# Editing a nanobody against ribosomal protein uL22

The target is bacterial large ribosomal subunit protein uL22.

Target sequence: MKAIANNIRISDKKLNVIAKIVRGMEAKKALDILRFMPNKGGFLMHKVLASAVANAIHNDMQELAGLTIGSVSVTKGIVYKRGNPISRGRSHPILKRTSNVTLELRVK

Starting nanobody, numbered sequentially along the chain: EVQLAESGGGLVEPGGSLRLSCAASGRISSIILMGWGRQAPGKQRELVATIADEDVQNYVDSVKGRFTISRDNAKNTVYLQMNSLKPEDTAVYYCNAFIRRPGGGLSSSWGQGTQVTVSS

Predicted structure:
């Protein structure tokens, strides 16, 4: 009962903050908390969690009320390097970090 | 309420390809993710591919590398590209929407289904 997102456009540091909040939490509660987070990490983690829940319900014959978040693994994804002007006549590399997430559900 | 309309099923030889389409209408803002389930004769329906975002796609192992789910947000349509089809892929394929309810909780909406037959 898991879902994966690869190379999502958020740093592993920002996403790990959210992972710590929801790790071990009841899936129903985590869905509500993540839905109302006013940041990109919350939005993306909500999508990953919803995907894992859908898989658990439909393929493993589970119910939402019986699910907890067992693990959330966040690793570094690919890094995009873009040259953007930061000051007149100069270009500084801007690193656009990505992360990989694996979220696994457990039965209570 | 969300309405789902599938198309693209049919007969194909082993090794062939099909592309399924599913158009969503109605309360589409309540959709968290969309996907494709399938039900073979005498088996339970299983969700084989889901898309929650362009970068959040998930597949069961039996279709990984052969099936690709994609989304056209302008048309509220998801697609399932099925390549290297096997007789084991023979099933009714159903579009699925995973929906956020206003009072909390989740529900699924399923389409009418489209038959895919891979003849040996």
């Amino acid at each position: 009962m898991k879902a994966i997102a690869n190379n999502i456009r958020i740093s592993d540091k920002k996403l790990n903050v959210i992972a710590k909040i929801v790790r071990g939490m009841e899936a129903k509660k985590a869905l509500d908390i993540l839905r109302f987070m006013p940041n990109k990490g919350g939005f993306l983690m909500h999508k990953v969690l919803a995907s894992a829940v859908a898989n658990a319900i439909h393929n493993d014959m589970q119910e939402l009320a019986g699910l907890t978040i067992g693990s959330v693994s966040v690793t570094k994804g690919i890094v995009y390097k873009r040259g953007n002007p930061i000051s007149r006549g100069r270009s500084h590399p801007i690193l656009k970090r990505t992360s990989n997430v694996t979220l696994e559900l457990r039965v209570k | 309420e969300v309405q789902l309309a599938e198309s693209g099923g049919g007969l194909v030889e082993p090794g062939g390809s099909l592309r399924l389409s599913c158009a969503a209408s109605g309360r589409i803002s309540s959709i968290i993710l969309m996907g494709w389930g399938r039900q073979a004769p005498g088996k339970q329906r299983e969700l084989v591919a889901t898309i929650a975002d362009e970068d959040v796609q998930n597949y069961v192992d039996s279709v990984k590398g052969r099936f690709t789910i994609s989304r056209d947000n302008a048309k509220n349509t998801v697609y399932l590209q099925m390549n290297s089809l096997k007789p084991e892929d023979t099933a009714v394929y159903y579009c699925n929407a995973f929906i956020r309810r206003p009072g909390g909780g989740l529900s699924s909406s399923w389409g009418q289904g489209t038959q895919v037959t891979v003849s040996s």

Every structure and effect on binding here is a model's prediction, presumably reasonable but never measured.

## The three binding loops

Q: In the binder, Ala52 rests against target Lys47, while Arg100 forms a salt bridge with target Asp32 and lies against the like-charged target Arg35. What happens with isoleucine in place of Ala52 and leucine in place of Arg100?

A: Predicted affinity is far lower, and the model cannot place the binder reliably. Crowding at 52 or the loss of a polar partner for Asp32 could be responsible.

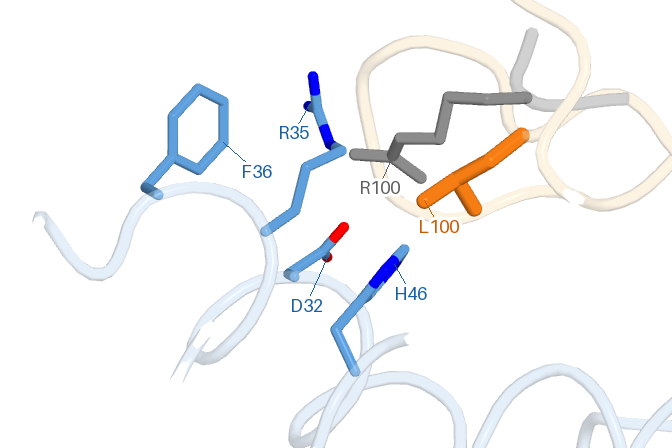
Leucine in place of Arg100 near target Asp32 and Arg35, with the old side chain gray, the new one orange and target residues blue. These views use one predicted model apiece and draw its polar contacts as dashes; only those that persist from model to model count as bonds in the text.

Q: Binder Ile31 has no steady contact, and Leu106 touches target Leu64. How about leucine in place of Ile31 and lysine in place of Leu106?

A: The pair is predicted to bind much worse, with no dependable pose. A charge may sit poorly beside the greasy Leu64.

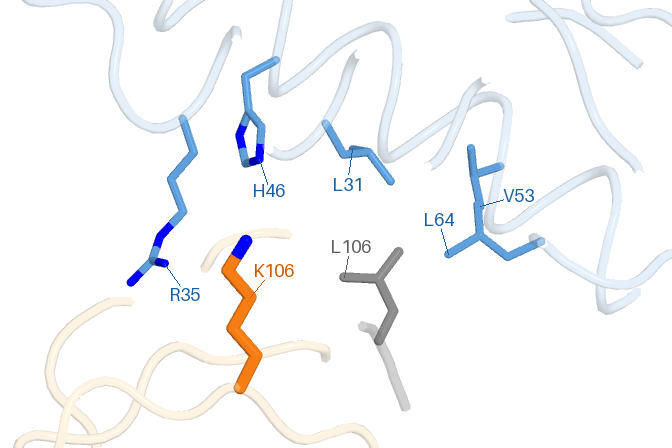
Lysine in place of Leu106, overlaid on the parent's pose, near target Leu31 and Leu64.

Q: Binder Asp55 touches target Ile8, Phe98 covers target Val53, Ala54 and Ile57, and Ser108 hydrogen-bonds to target His58. What follows from tryptophan in place of Asp55, tyrosine in place of Phe98 and asparagine in place of Ser108?

A: The prediction is about level, so the parent sequence, the best so far, stays. Trp55 still touches Ile8 and gains a backbone bond to target Asn6, while Tyr98 and Asn108 both bond to His58. Lost packing, including that on Val53 and Ile57, may offset the gains.

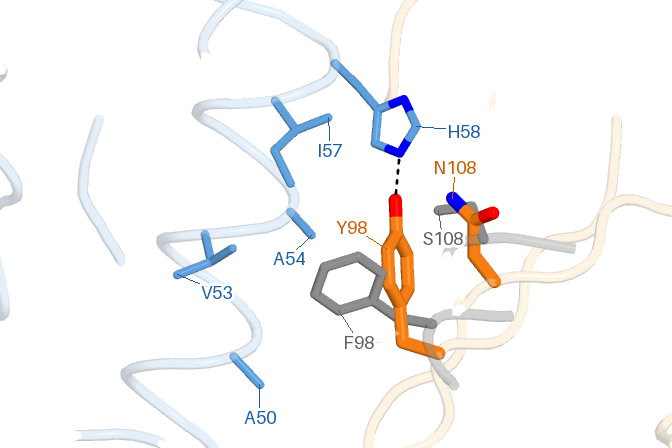
Tyrosine in place of Phe98 and asparagine in place of Ser108, near target Ala54 and His58.

Q: The backbone of binder Ile32 bonds to target Lys47, which Ala52 also touches, and Phe98 lies on the same target helix. What about glutamine in place of Ile32, tyrosine in place of Ala52 and tyrosine in place of Phe98?

A: This comes out far behind in the prediction, and the pose is uncertain. Tyr98 appeared in the level result above, so suspicion falls on the other two edits.

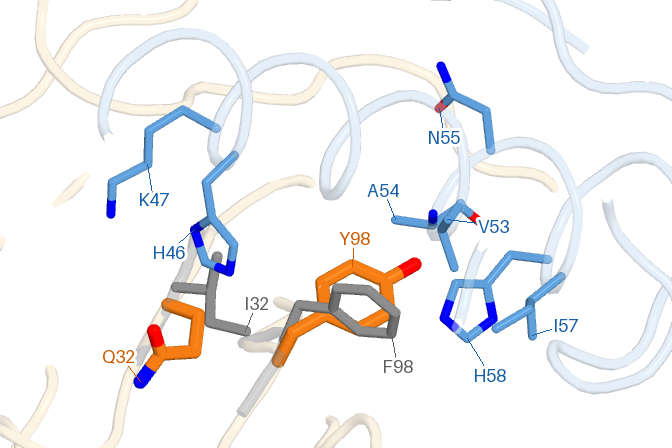
Tyrosine in place of Phe98 and glutamine in place of Ile32, overlaid on the parent's pose, near target Lys47 and Ala54.

Q: Binder Thr50 hydrogen-bonds to target Ser51, Asp55 touches target Ile8, and Leu106 meets target Leu64. What do serine in place of Thr50, serine in place of Asp55 and threonine in place of Leu106 do?

A: Predicted affinity is lower. All three smaller side chains only graze the target, and the bond from position 50 disappears, which suggests a looser fit.

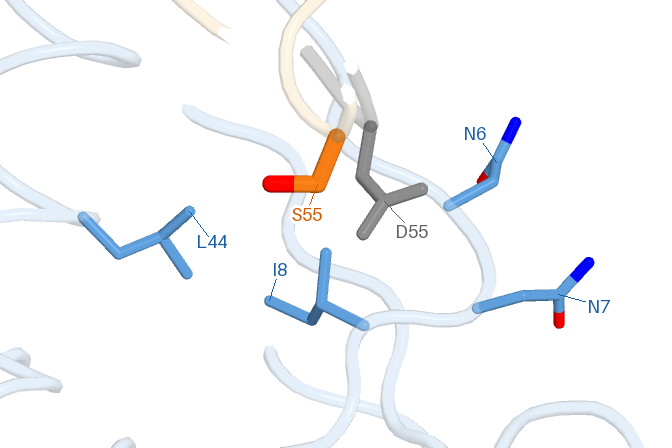
Serine in place of Asp55, near target Asn6 and Ile8.

Q: Binder Ile31 lacks a regular partner, while Leu106 leans on target Leu64. How do phenylalanine in place of Ile31 and isoleucine in place of Leu106 fare?

A: They are predicted to be very harmful, leaving no trustworthy pose. Both positions stay hydrophobic, so shape may matter, but the contacts do not explain it.

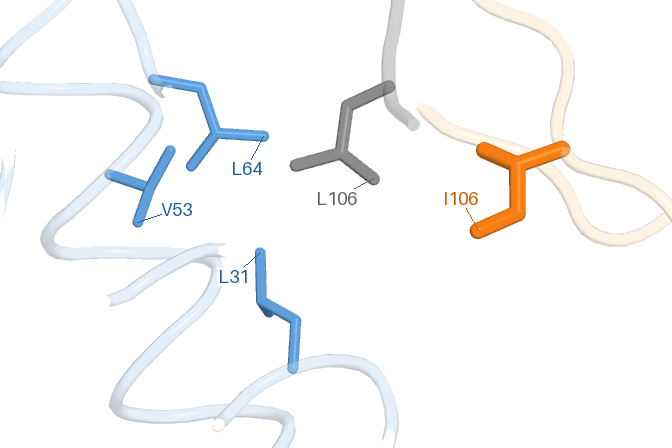
Isoleucine in place of Leu106, overlaid on the parent's pose, near target Leu31 and Leu64.

Q: Binder Gln57 brushes target Ile4, and Arg100 sits by target Asp32 and Arg35. What comes of isoleucine in place of Gln57 and tyrosine in place of Arg100?

A: The design comes out ahead in the prediction and becomes the parent sequence. Ile57 still only brushes Ile4, but Tyr100 lies against target Leu31, Arg35 and His46 and hydrogen-bonds to Asp32. It probably helps by keeping a polar link while removing repulsion from Arg35, though it is not tested alone. Binder Asp53 also gains a salt bridge to target Lys47.

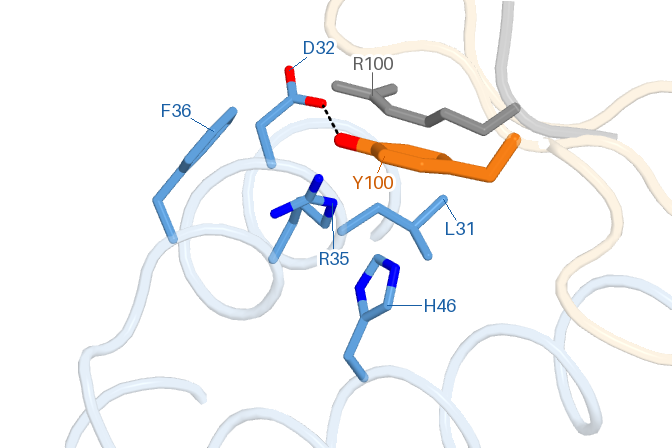
Tyrosine in place of Arg100, near target Leu31, Asp32, Arg35 and His46.

## The target's first strand and long helix

Q: Binder Asn58 hydrogen-bonds to target Ser51 and the backbone of target Ile4, while Gly103 bonds through its backbone to target Lys28 and Asp32. What about serine in place of Asn58 and histidine in place of Gly103?

A: Predicted affinity falls sharply. Ser58 loses both bonds, and His103 keeps only the one to Asp32. Serine is probably too short to bridge strand and helix.

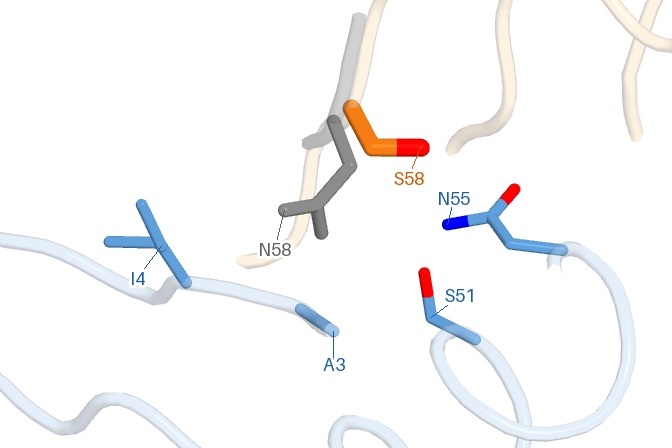
Serine in place of Asn58, near target Ile4 and Ser51.

Q: Binder Ile32, Asp53 and Val56 all meet target Lys47, and Val56 also touches target Val48. What happens with leucine in place of Ile32, isoleucine in place of Asp53 and phenylalanine in place of Val56?

A: The variant is predicted to bind much worse and finds no convincing position. The salt bridge is removed, and the ring may be too large for 56.

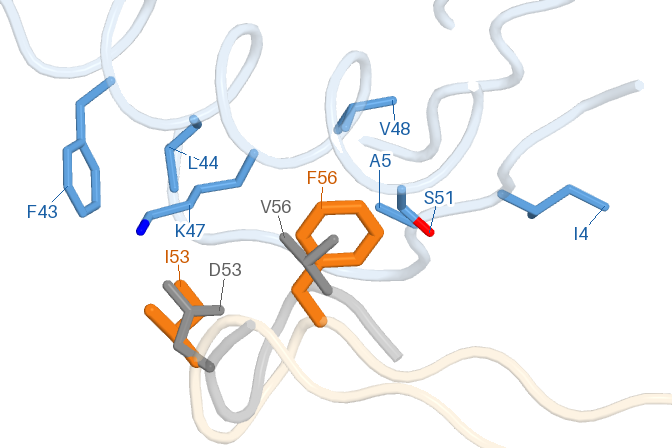
Phenylalanine in place of Val56 and isoleucine in place of Asp53, near target Lys47 and Val48.

Q: Binder Val56 nestles against target Lys47 and Val48, and Tyr100 against target Leu31, Arg35 and His46. How about tryptophan in place of Val56 and lysine in place of Tyr100?

A: The pair lands far behind in the prediction, without a reliable pose. Tryptophan may crowd the helix, and lysine returns a positive charge to Arg35's neighborhood.

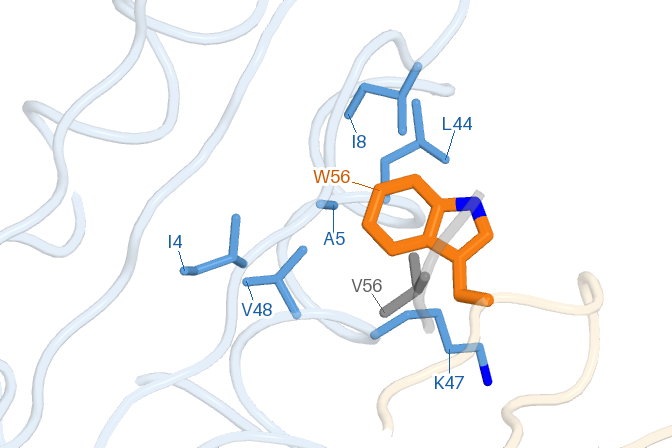
Tryptophan in place of Val56, near target Lys47 and Val48.

Q: Binder Val56 touches target Lys47 and Val48, and Asn58 links target Ile4 to Ser51. What do tryptophan in place of Val56 and tryptophan in place of Asn58 bring?

A: Predicted affinity is much lower, and placement is uncertain. Two large rings probably overfill this spot and sacrifice asparagine's bridging bonds.

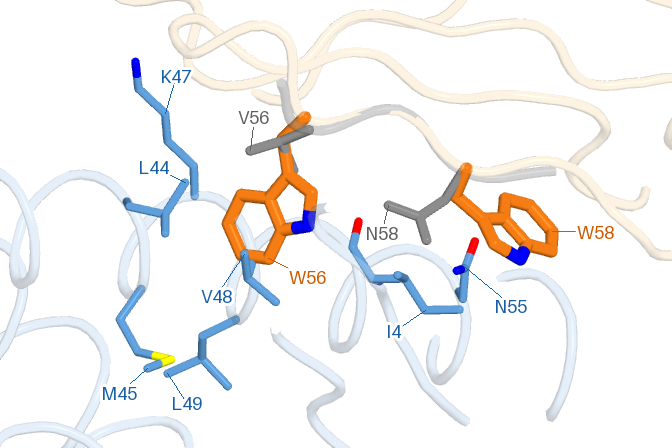
Tryptophan in place of both Val56 and Asn58, overlaid on the parent's pose, near target Ile4 and Val48.

Q: Binder Thr50 bonds to target Ser51, Ala52 touches target Lys47, and Asp55 touches target Ile8. What about leucine in place of Thr50, glutamate in place of Ala52 and leucine in place of Asp55?

A: Together they are predicted to be very harmful, with no settled pose. Leucine cannot bond to Ser51, and glutamate may be too big for 52 despite its complementary charge.

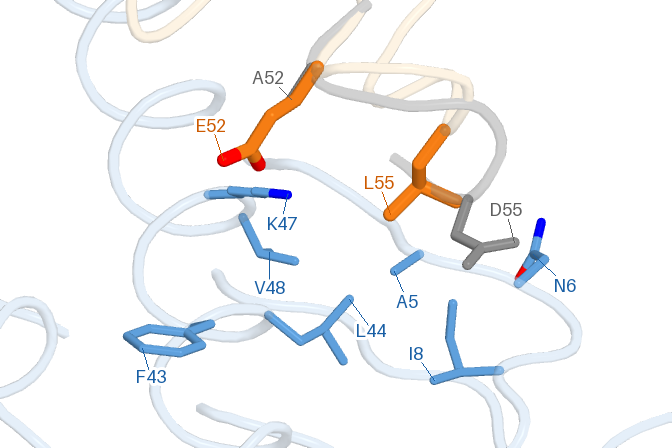
Leucine in place of Asp55 and glutamate in place of Ala52, overlaid on the parent's pose, near target Ile8 and Lys47.

Q: Binder Leu33 covers target Ala50 and Ser51, while Ile57 grazes target Ile4. How do threonine in place of Leu33 and alanine in place of Ile57 fare?

A: The design is predicted to bind far worse, and its pose is doubtful. Small helix residues leave a flat surface that threonine may cover poorly.

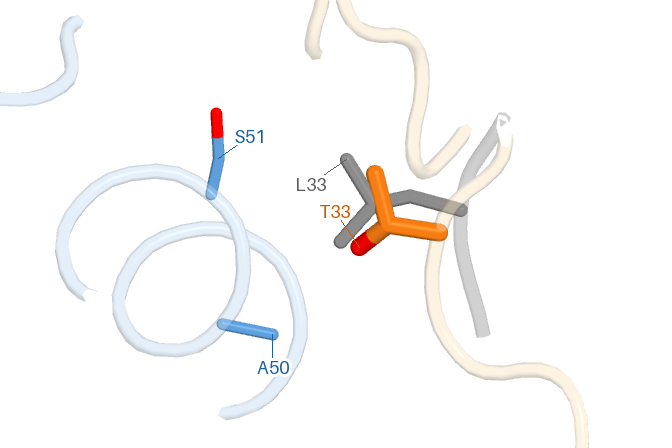
Threonine in place of Leu33, near target Ala50 and Ser51.

Q: Binder Thr50 bonds to target Ser51, Asp53 pairs with target Lys47, and Phe98 rests on target Ala54 and His58. What follows from alanine in place of Thr50, phenylalanine in place of Asp53 and serine in place of Phe98?

A: This comes out far behind in the prediction, with no credible placement. Removing a hydrogen bond, a salt bridge and hydrophobic cover together probably costs too much.

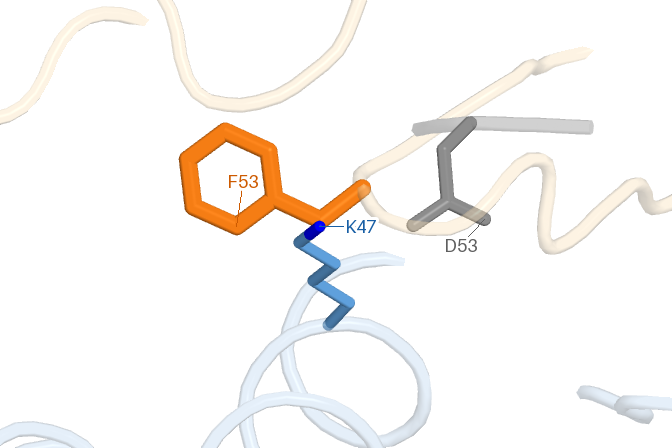
Phenylalanine in place of Asp53, overlaid on the parent's pose, near target Lys47.

## Around target Asn6 and Lys47

Q: Binder Asp55 touches target Ile8, and Val56 touches target Lys47 and Val48. What happens with asparagine in place of Asp55 and isoleucine in place of Val56?

A: Predicted affinity is higher, and both edits join the parent sequence. Ile56 keeps valine's partners, while Asn55 bonds to the backbone of target Asn6 through both its own backbone and its side chain. An amide can donate a hydrogen bond where aspartate cannot, which may explain the gain.

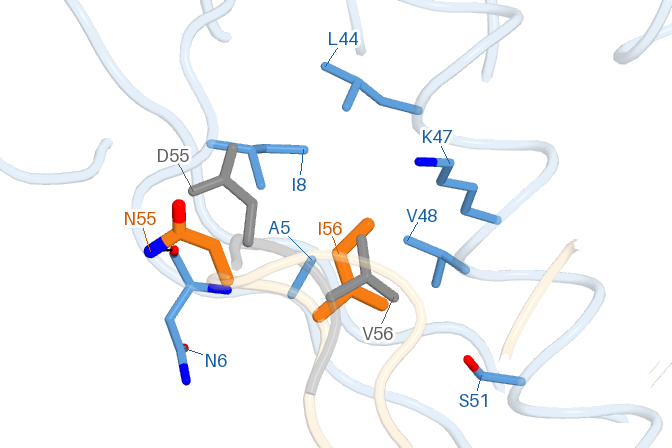
Isoleucine in place of Val56 and asparagine in place of Asp55, near target Asn6, Lys47 and Val48.

Q: Binder Asp53 pairs with target Lys47, and Ile56 lies against target Lys47 and Val48. How about tryptophan in place of Asp53 and methionine in place of Ile56?

A: The pair is predicted to bind much worse. Trp53 touches target Leu44 and Lys47, and Met56 reaches target Ala5, but the salt bridge and Asn55's backbone-to-backbone bond vanish. The extra packing apparently cannot replace them.

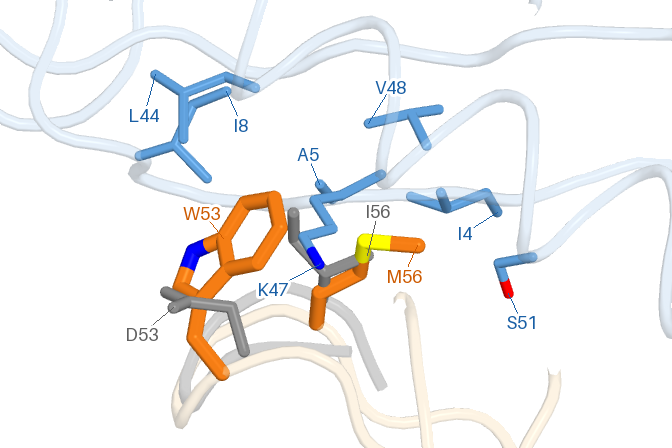
Methionine in place of Ile56 and tryptophan in place of Asp53, near target Ala5, Leu44 and Lys47.

Q: Binder Asp53 has its salt bridge to target Lys47, and Asn55 its bonds to target Asn6. What do tyrosine in place of Asp53 and valine in place of Asn55 do?

A: They are predicted to be very harmful. Tyr53 settles on target Phe43 and Leu44, and Val55 only skims target Ile8. Losing both polar attachments is the likely cost.

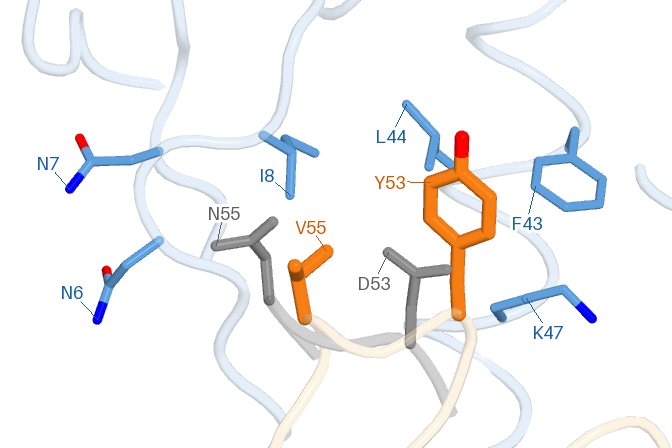
Valine in place of Asn55 and tyrosine in place of Asp53, near target Asn6, Phe43 and Lys47.

Q: Binder Ile56 touches target Lys47 and Val48, Phe98 target Ala54 and His58, and Pro102 target Phe36. What about valine in place of Ile56, leucine in place of Phe98 and arginine in place of Pro102?

A: The design is predicted to bind better and becomes the parent sequence. Val56 keeps the same partners, Leu98 meets target Ala50, and Arg102 has no lasting contact. Binder Leu33 regains target Ala54 and Tyr100 bonds to target His46, though binder Ile32 trades packing for a backbone bond. The loops may seat better, but no single edit can take credit.

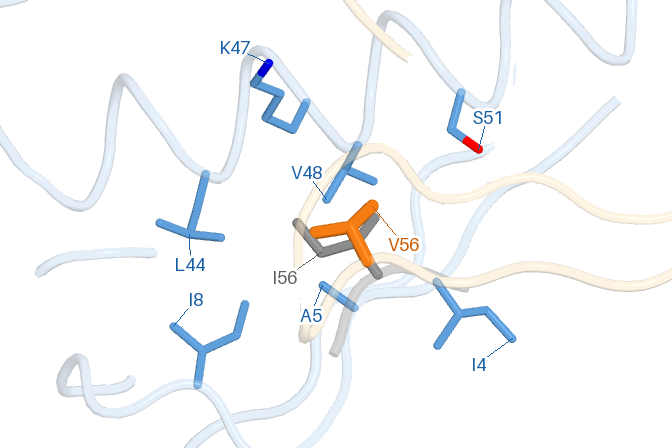
Valine in place of Ile56, near target Lys47 and Val48.

Q: Binder Leu33 covers target Ala50, Ser51 and Ala54, Asp53 now only brushes target Lys47, and Val56 touches target Lys47 and Val48. What comes of glutamate in place of each of Leu33, Asp53 and Val56?

A: Predicted affinity is far lower, with no reliable pose. Burying charges at 33 and 56 probably outweighs any attraction to Lys47.

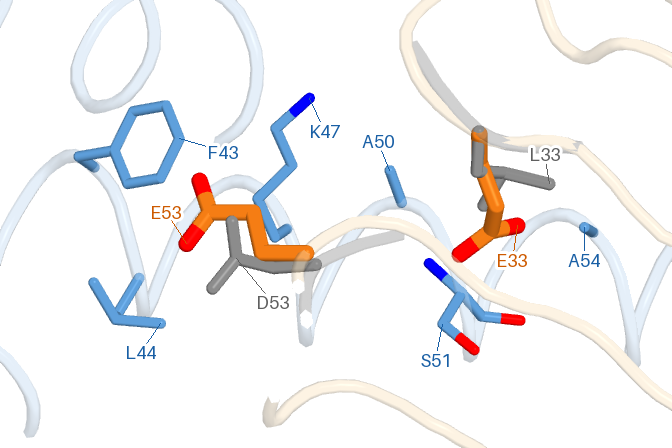
Glutamate in place of Leu33 and Asp53, overlaid on the parent's pose, near target Lys47 and Ala50.

## The whole interface

The best design carries Asn55, Ile57, Leu98, Tyr100 and Arg102. It comes out far ahead of the start in the prediction, with a confidently modelled interface.

Its sequence: EVQLAESGGGLVEPGGSLRLSCAASGRISSIILMGWGRQAPGKQRELVATIADENVINYVDSVKGRFTISRDNAKNTVYLQMNSLKPEDTAVYYCNALIYRRGGGLSSSWGQGTQVTVSS

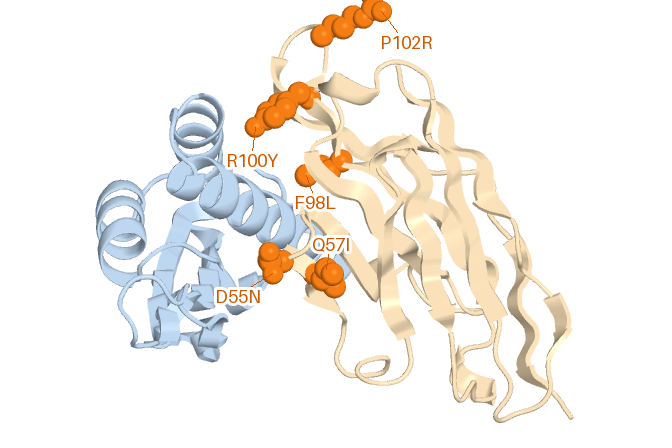
The final complex, with the target pale blue, the binder pale orange and the changed side chains as orange spheres.

Most of these lessons come from grouped edits, so each position remains an inference. Along the target's long helix, the predictions favor hydrophobic cover from binder Leu33 and Leu98, a small Ala52, and valine or isoleucine at 56. Binder Leu47 and Trp110, never edited, rest on target His58, and Leu106 covers target Leu31 and Leu64.

They also favor well-placed polar groups: binder Thr50 at target Ser51, Asn58 between that serine and the target's first strand, and Asn55 at the backbone of target Asn6. Beside target Arg35, tyrosine is preferred at binder position 100. Aspartate remains the choice at 53, although its salt bridge comes and goes.

The predictions argue against larger residues at binder position 52, rings at 56, hydrophobic replacements at 53, losing the hydrogen bonds at 50 and 58, and charges where the binder covers greasy surface.